A tyrosine on an exposed strand anchored the site, with proline, methionine and leucine side chains of the binder gathered against it. It belonged to the target, the biotin carboxyl carrier protein of acetyl-CoA carboxylase, against which variants of a 93-residue minibinder were ranked. Nothing was measured in a laboratory: every structure and outcome was computed.

Target sequence: MVDTKAIKDLIKLLKDNGLTEIEYSDKSTHIKLKREKAPVVASPQAAPAGAGDDHAQQLKMAAKNAATSNNTINAPSVGVFYTAKSPQEPPFVKVGDRVKKGDVVGVIEVMKTFVNVVADRDGVVEKVLVNNEEGVEYGQPLIQIK

Starting binder: GPLPEPDFTLPLSRLGMTLRFRFSKRKVLRVEELMAIGMRVLELSPKGRTLTIRAVPKDKSRAGWYLWVEVTFRDEKGRITRQIMPFEFRRVN

At the outset, the binder's first strand paired with target residues Thr20 to Ser25, while the preceding loop covered the target's Tyr24 and the helix bearing Leu10 and Leu13. Each step was made on the best design so far, called the baseline.

According to the model, L3E, L10M, L19A and R62N together likely diminished binding, and they were not kept. The binder's Leu10 had rested on the target helix, its Leu19 on Tyr24, and its Arg62 had paired with Glu137. Lost packing or charge pairing may have mattered, but the variant could not be placed reliably.

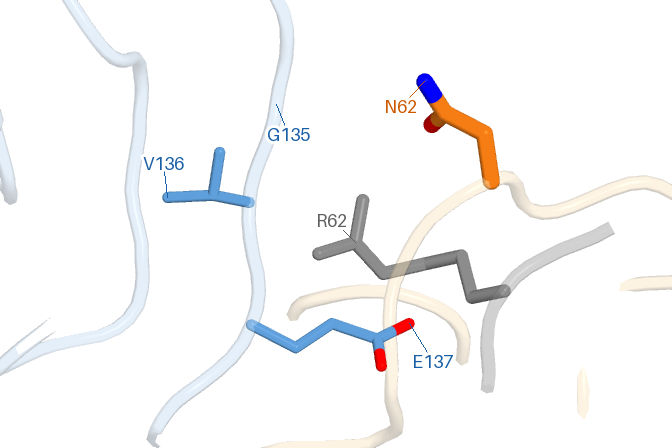
R62N is laid onto the earlier pose, with the old side chain gray, the new one orange, and target Gly135, Val136 and Glu137 blue. These views use one predicted model apiece and draw its polar contacts as dashes; the text follows the consensus of the predictions, so the two can differ.

With F8V, predicted affinity increased greatly, giving a new baseline. In the binder's opening loop, phenylalanine had touched target Asp9 and Leu13; valine kept both and added Lys12. The pose shifted, bringing binder Phe87 onto Leu13. The smaller side chain perhaps let the loop sit better along the helix.

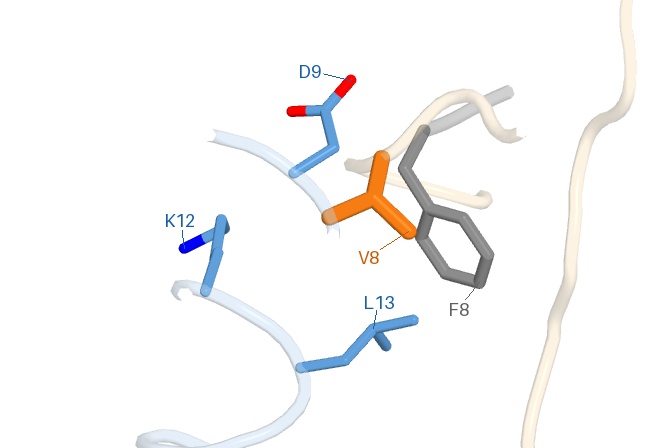
F8V is shown with target Asp9, Lys12 and Leu13.

The next step combined L10Q, T18Q, F23T and M35V. Relative to the baseline, predicted affinity was sharply lowered, and the set was dropped. Binder Leu10 and Phe23 had covered target leucines, and Met35 had met Val110. No dependable pose emerged, although polar replacements would plausibly suit those leucines poorly.

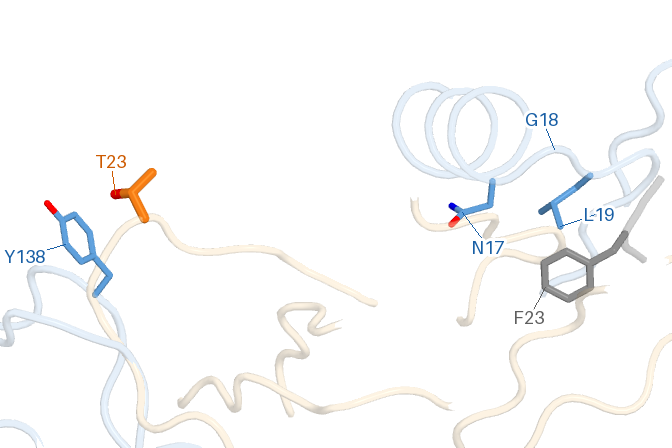
F23T is overlaid on the earlier pose beside target Asn17, Gly18, Leu19 and Tyr138.

The pair L15D and R22V was flagged for a predicted affinity gain and carried forward. In the binder's loop, Leu15 had merely leaned on target Lys27, whereas aspartate formed a salt bridge with it. On the first strand, Val22 preserved arginine's backbone bonds to target Thr20 and Glu21. The new charge pair was a plausible cause, but neither edit was tested alone.

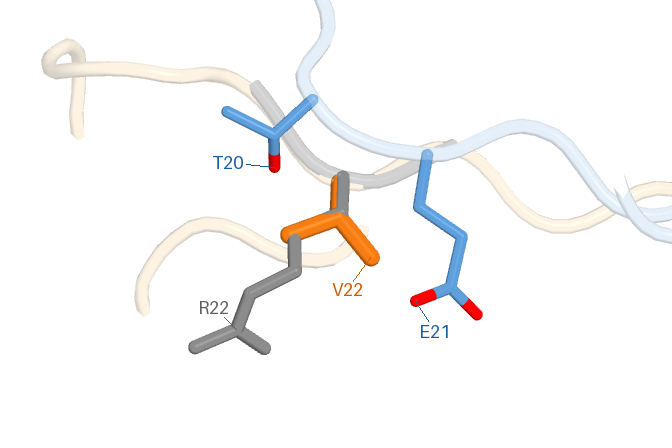
R22V appears with target Thr20 and Glu21, the old binder laid onto the new pose.

When S13P, F21M, S24A and G64Y were modelled, they appeared to enhance binding, and all entered the baseline. Binder Pro13 still met target Asp26, and Met21 still covered Leu19 and Ile22. Ala24 gave up serine's side-chain hydrogen bond to target Gly18 but kept the backbone one. Tyr64, on the fifth strand, newly reached target Lys112. In the shifted pose, binder Phe87 left Leu13, while Glu88 and Arg90 formed salt bridges with target Lys112 and Asp3, respectively. No single edit could be credited.

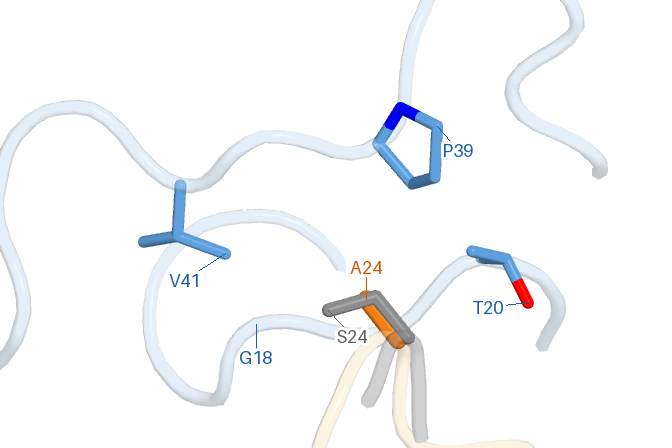
S24A appears with target Gly18, Thr20, Pro39 and Val41, the old binder laid onto the new pose.

The model indicated that T9D, V22K, Y66W and E70K likely had little net effect on binding, so the baseline stood. The binder's new Asp9 paired with target Lys5 but also approached the target's own Asp9, so attraction and repulsion may have cancelled. Binder Lys22 maintained the strand pairing, and Trp66 stayed on target Met111 while losing tyrosine's hydrogen bond to the Lys112 backbone.

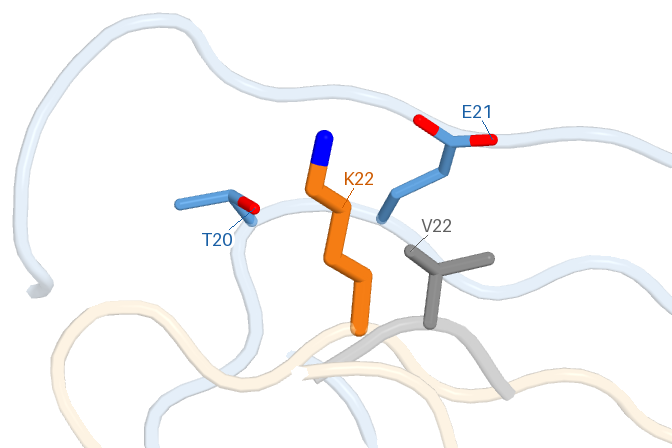
V22K is shown with target Thr20 and Glu21.

With T9N alone, affinity was expected to stay put, and the edit was not adopted. Asparagine retained the backbone hydrogen bond to target Asp9 and added packing on Lys5. A bond made through the backbone would explain this loop position's tolerance.

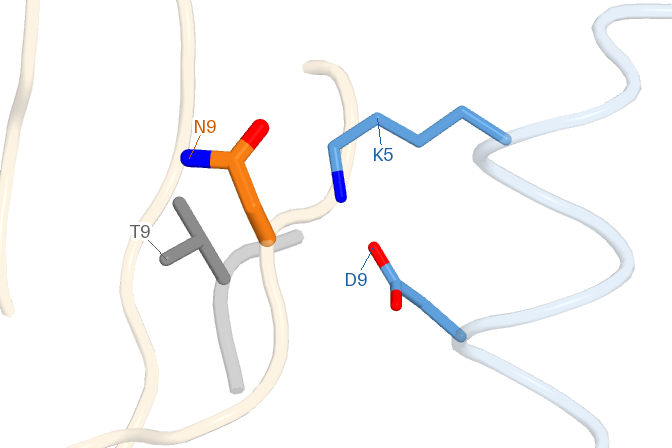
T9N is shown with target Lys5 and Asp9.

L34K was considered next. Predicted affinity fell below the baseline's, so leucine stayed. On the binder's second strand it had only grazed target Leu59, and lysine found no lasting partner. The pose moved and the salt bridges from binder Glu88 and Arg90 disappeared, suggesting an indirect effect.

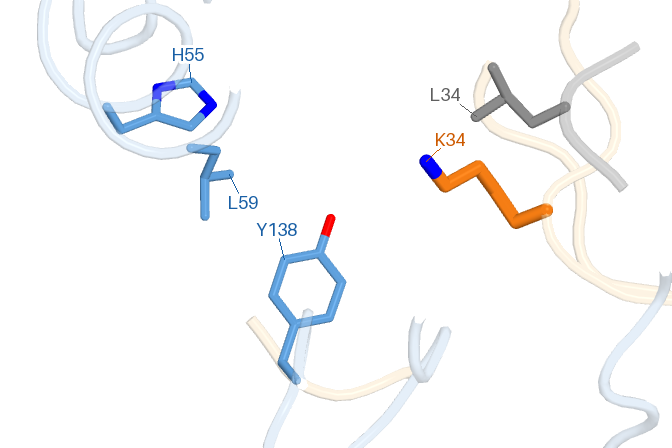
L34K is shown with target His55, Leu59 and Tyr138.

L44V with I80L registered as probably neutral for predicted affinity and was left behind. These positions, on the binder's third and sixth strands, had no steady target contact before or after, consistent with conservative changes outside the interface.

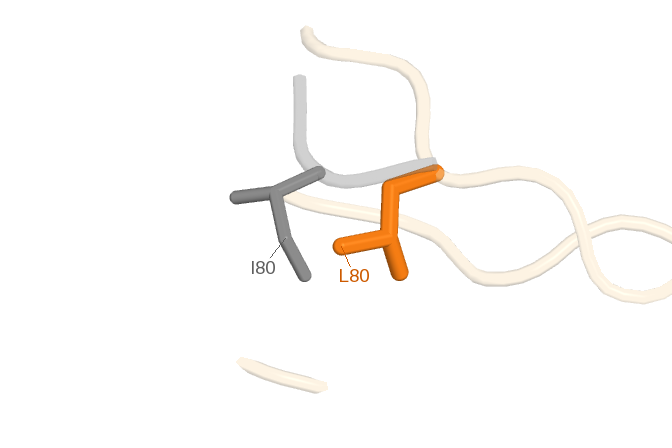
I80L is shown with no target residue near enough to draw.

As modelled, R82L appeared to impair binding and was discarded. Arginine, on the binder's sixth strand, had only brushed target Gly52, and leucine held no contact, so local interactions explained little. The binder shifted, gaining packing on target Met111 but losing its salt bridges to Lys112 and Asp3, possibly a poor exchange.

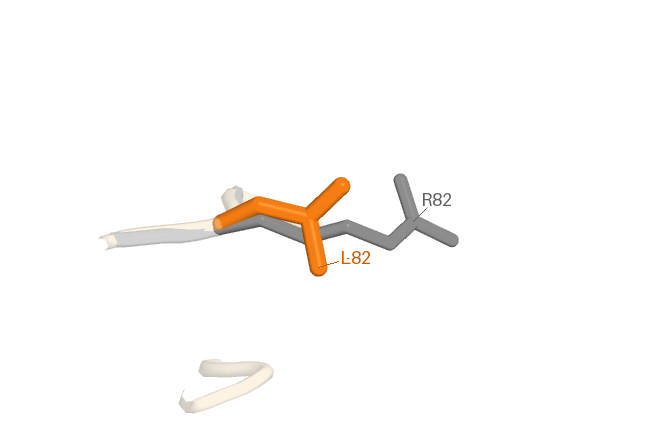
R82L is shown with the old binder laid onto the new pose and no target residue within drawing range.

By the model's account, D15Y, R20G, L34K and W68F likely weakened binding, leaving the baseline in place. Binder Tyr15 replaced the salt bridge to target Lys27 with packing, and Gly20 kept the strand pairing but lost arginine's bridges to target Glu21 and Glu23. Binder Phe68 still met Met111. The lost charge pairs may have contributed, although L34K had already been unfavorable alone.

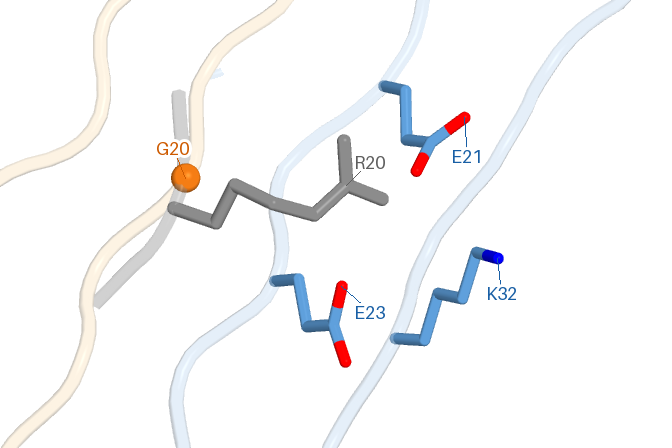
R20G is shown with target Glu21, Glu23 and Lys32.

In the case of L3P and P46H, computed affinity held about level, and neither was retained. Binder Pro3 gained packing on target Val110 and Met111, while position 46 remained out of contact. Binder Tyr64 and Glu88 meanwhile released Lys112, perhaps offsetting the gain.

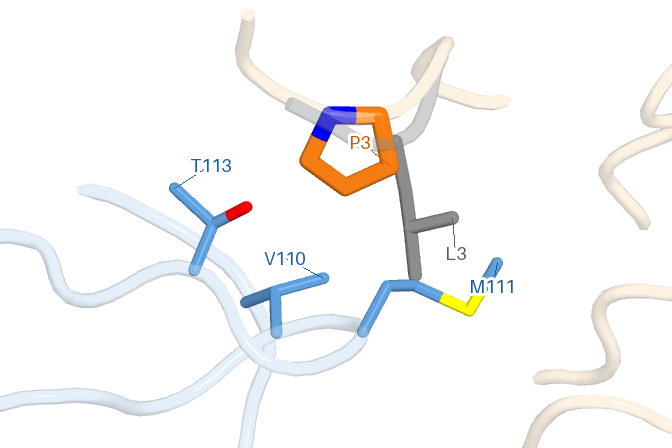
L3P appears with target Val110, Met111 and Thr113, the old binder laid onto the new pose.

Another step examined K25L. Against the baseline, predicted affinity was greatly lowered, and lysine was kept. It lay in the loop after the binder's first strand and scarcely reached target Val40. The variant had no reliable pose, and the contacts did not explain so large a loss.

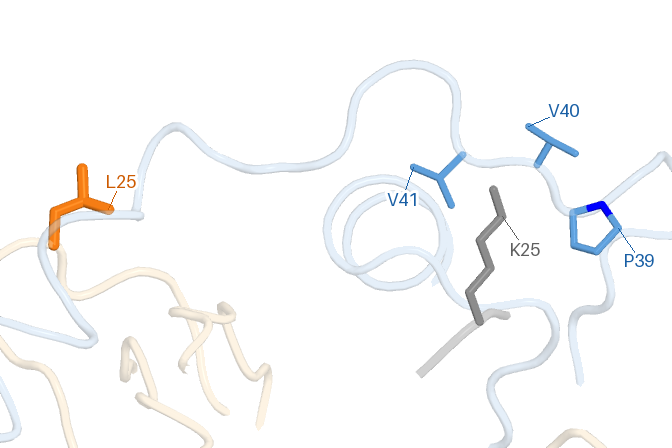
K25L is overlaid on the earlier pose beside target Pro39, Val40 and Val41.

R26E, L34F, E88D and R90G were together flagged for a large predicted affinity loss and set aside. Binder Phe34 reached target Met111, but the other edits removed a hydrogen bond to the target's Asn17 backbone and the salt bridges to Lys112 and Asp3. Losing these scattered polar anchors at once may have outweighed the new packing.

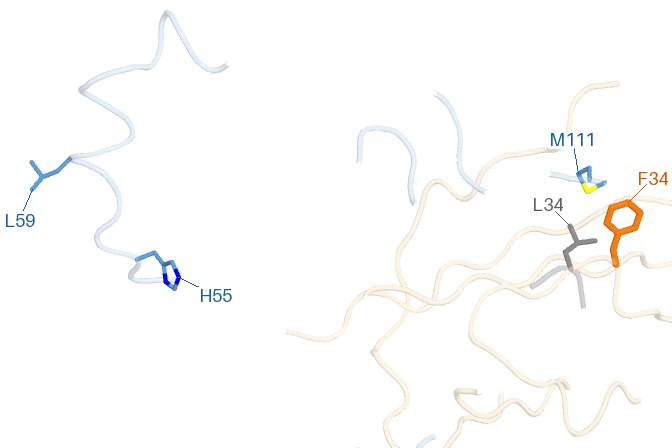
L34F is shown with target His55, Leu59 and Met111.

Modelled together, L34I and R90M appeared to impair binding and were not kept. Binder Ile34 made no steady contact, and uncharged Met90 lost the bridge to target Asp3, only skimming Lys112. Either edit could have been responsible.

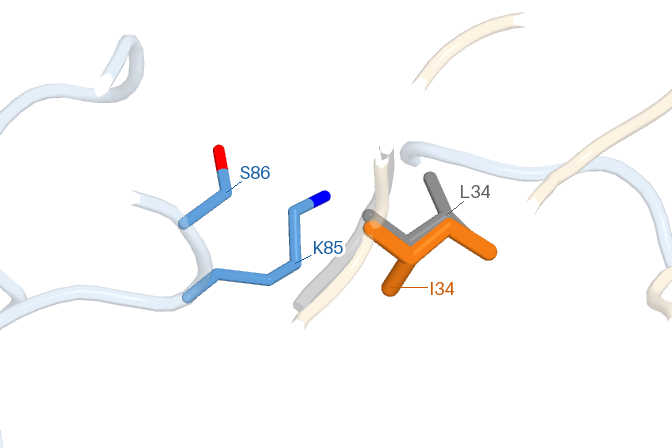
L34I appears with target Lys85 and Ser86, the old binder laid onto the new pose.

The model suggested that V22L with E70T likely diminished binding, so the baseline was unchanged. Binder Leu22 preserved the pairing with target Thr20 and Glu21, and position 70 stayed clear of the target. The pose nevertheless shifted and the bridges from binder Glu88 and Arg90 were lost, which may account for the decline.

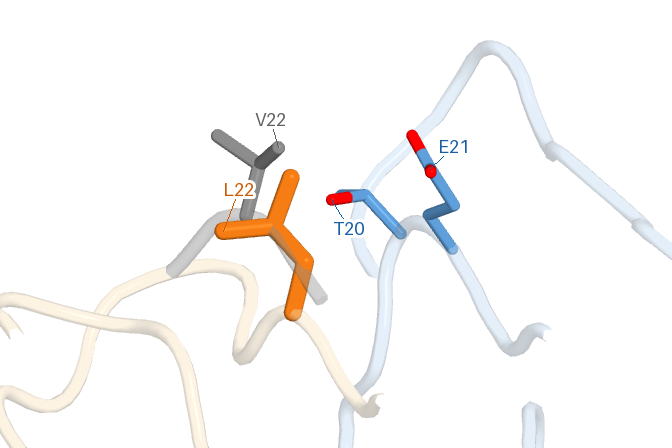
V22L is shown with target Thr20 and Glu21.

The best design overall carried F8V, S13P, L15D, F21M, R22V, S24A and G64Y. It ranked far above the start, with a confidently predicted interface.

Final binder: GPLPEPDVTLPLPRDGMTLRMVFAKRKVLRVEELMAIGMRVLELSPKGRTLTIRAVPKDKSRAYWYLWVEVTFRDEKGRITRQIMPFEFRRVN

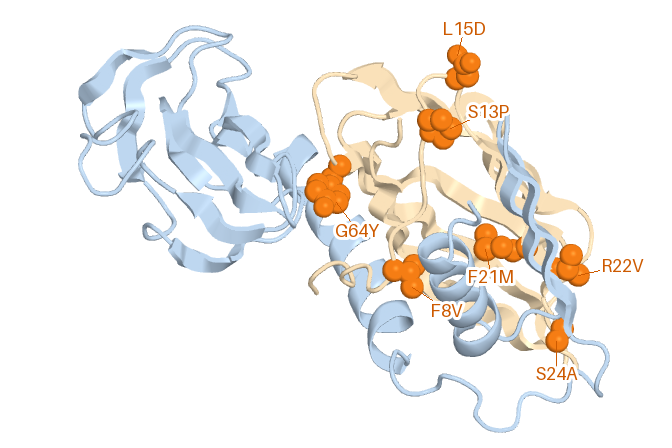
The final complex is shown with the target pale blue, the binder pale orange, and side chains differing from the start as orange spheres.

Taken together, the predictions favored a binder whose residues 18 to 24 paired through the backbone with the target's exposed strand, supported by nonpolar side chains: Leu10 against the helix, Pro11, Met17 and Leu19 around target Tyr24, and Met21 and Phe23 over target Leu19. Compact valine in place of phenylalanine at position 8 was the only gain isolated to one edit. Aromatic residues at binder positions 66 and 68 covered target Met111.

Around this core, the predictions favored complementary charges: binder Asp15 for target Lys27, Arg20 for Glu21 and Glu23, Glu88 for Lys112, and Arg90 for Asp3. Every variant that lost the Asp3 bridge ranked lower, whereas the Lys112 contacts were sometimes dispensable. The predictions disfavored sets of edits that shrank the nonpolar residues at binder positions 19 and 23 or made position 10 polar. They also disfavored replacing binder Lys25, Leu34 or Arg82, even though these residues hardly touched the target.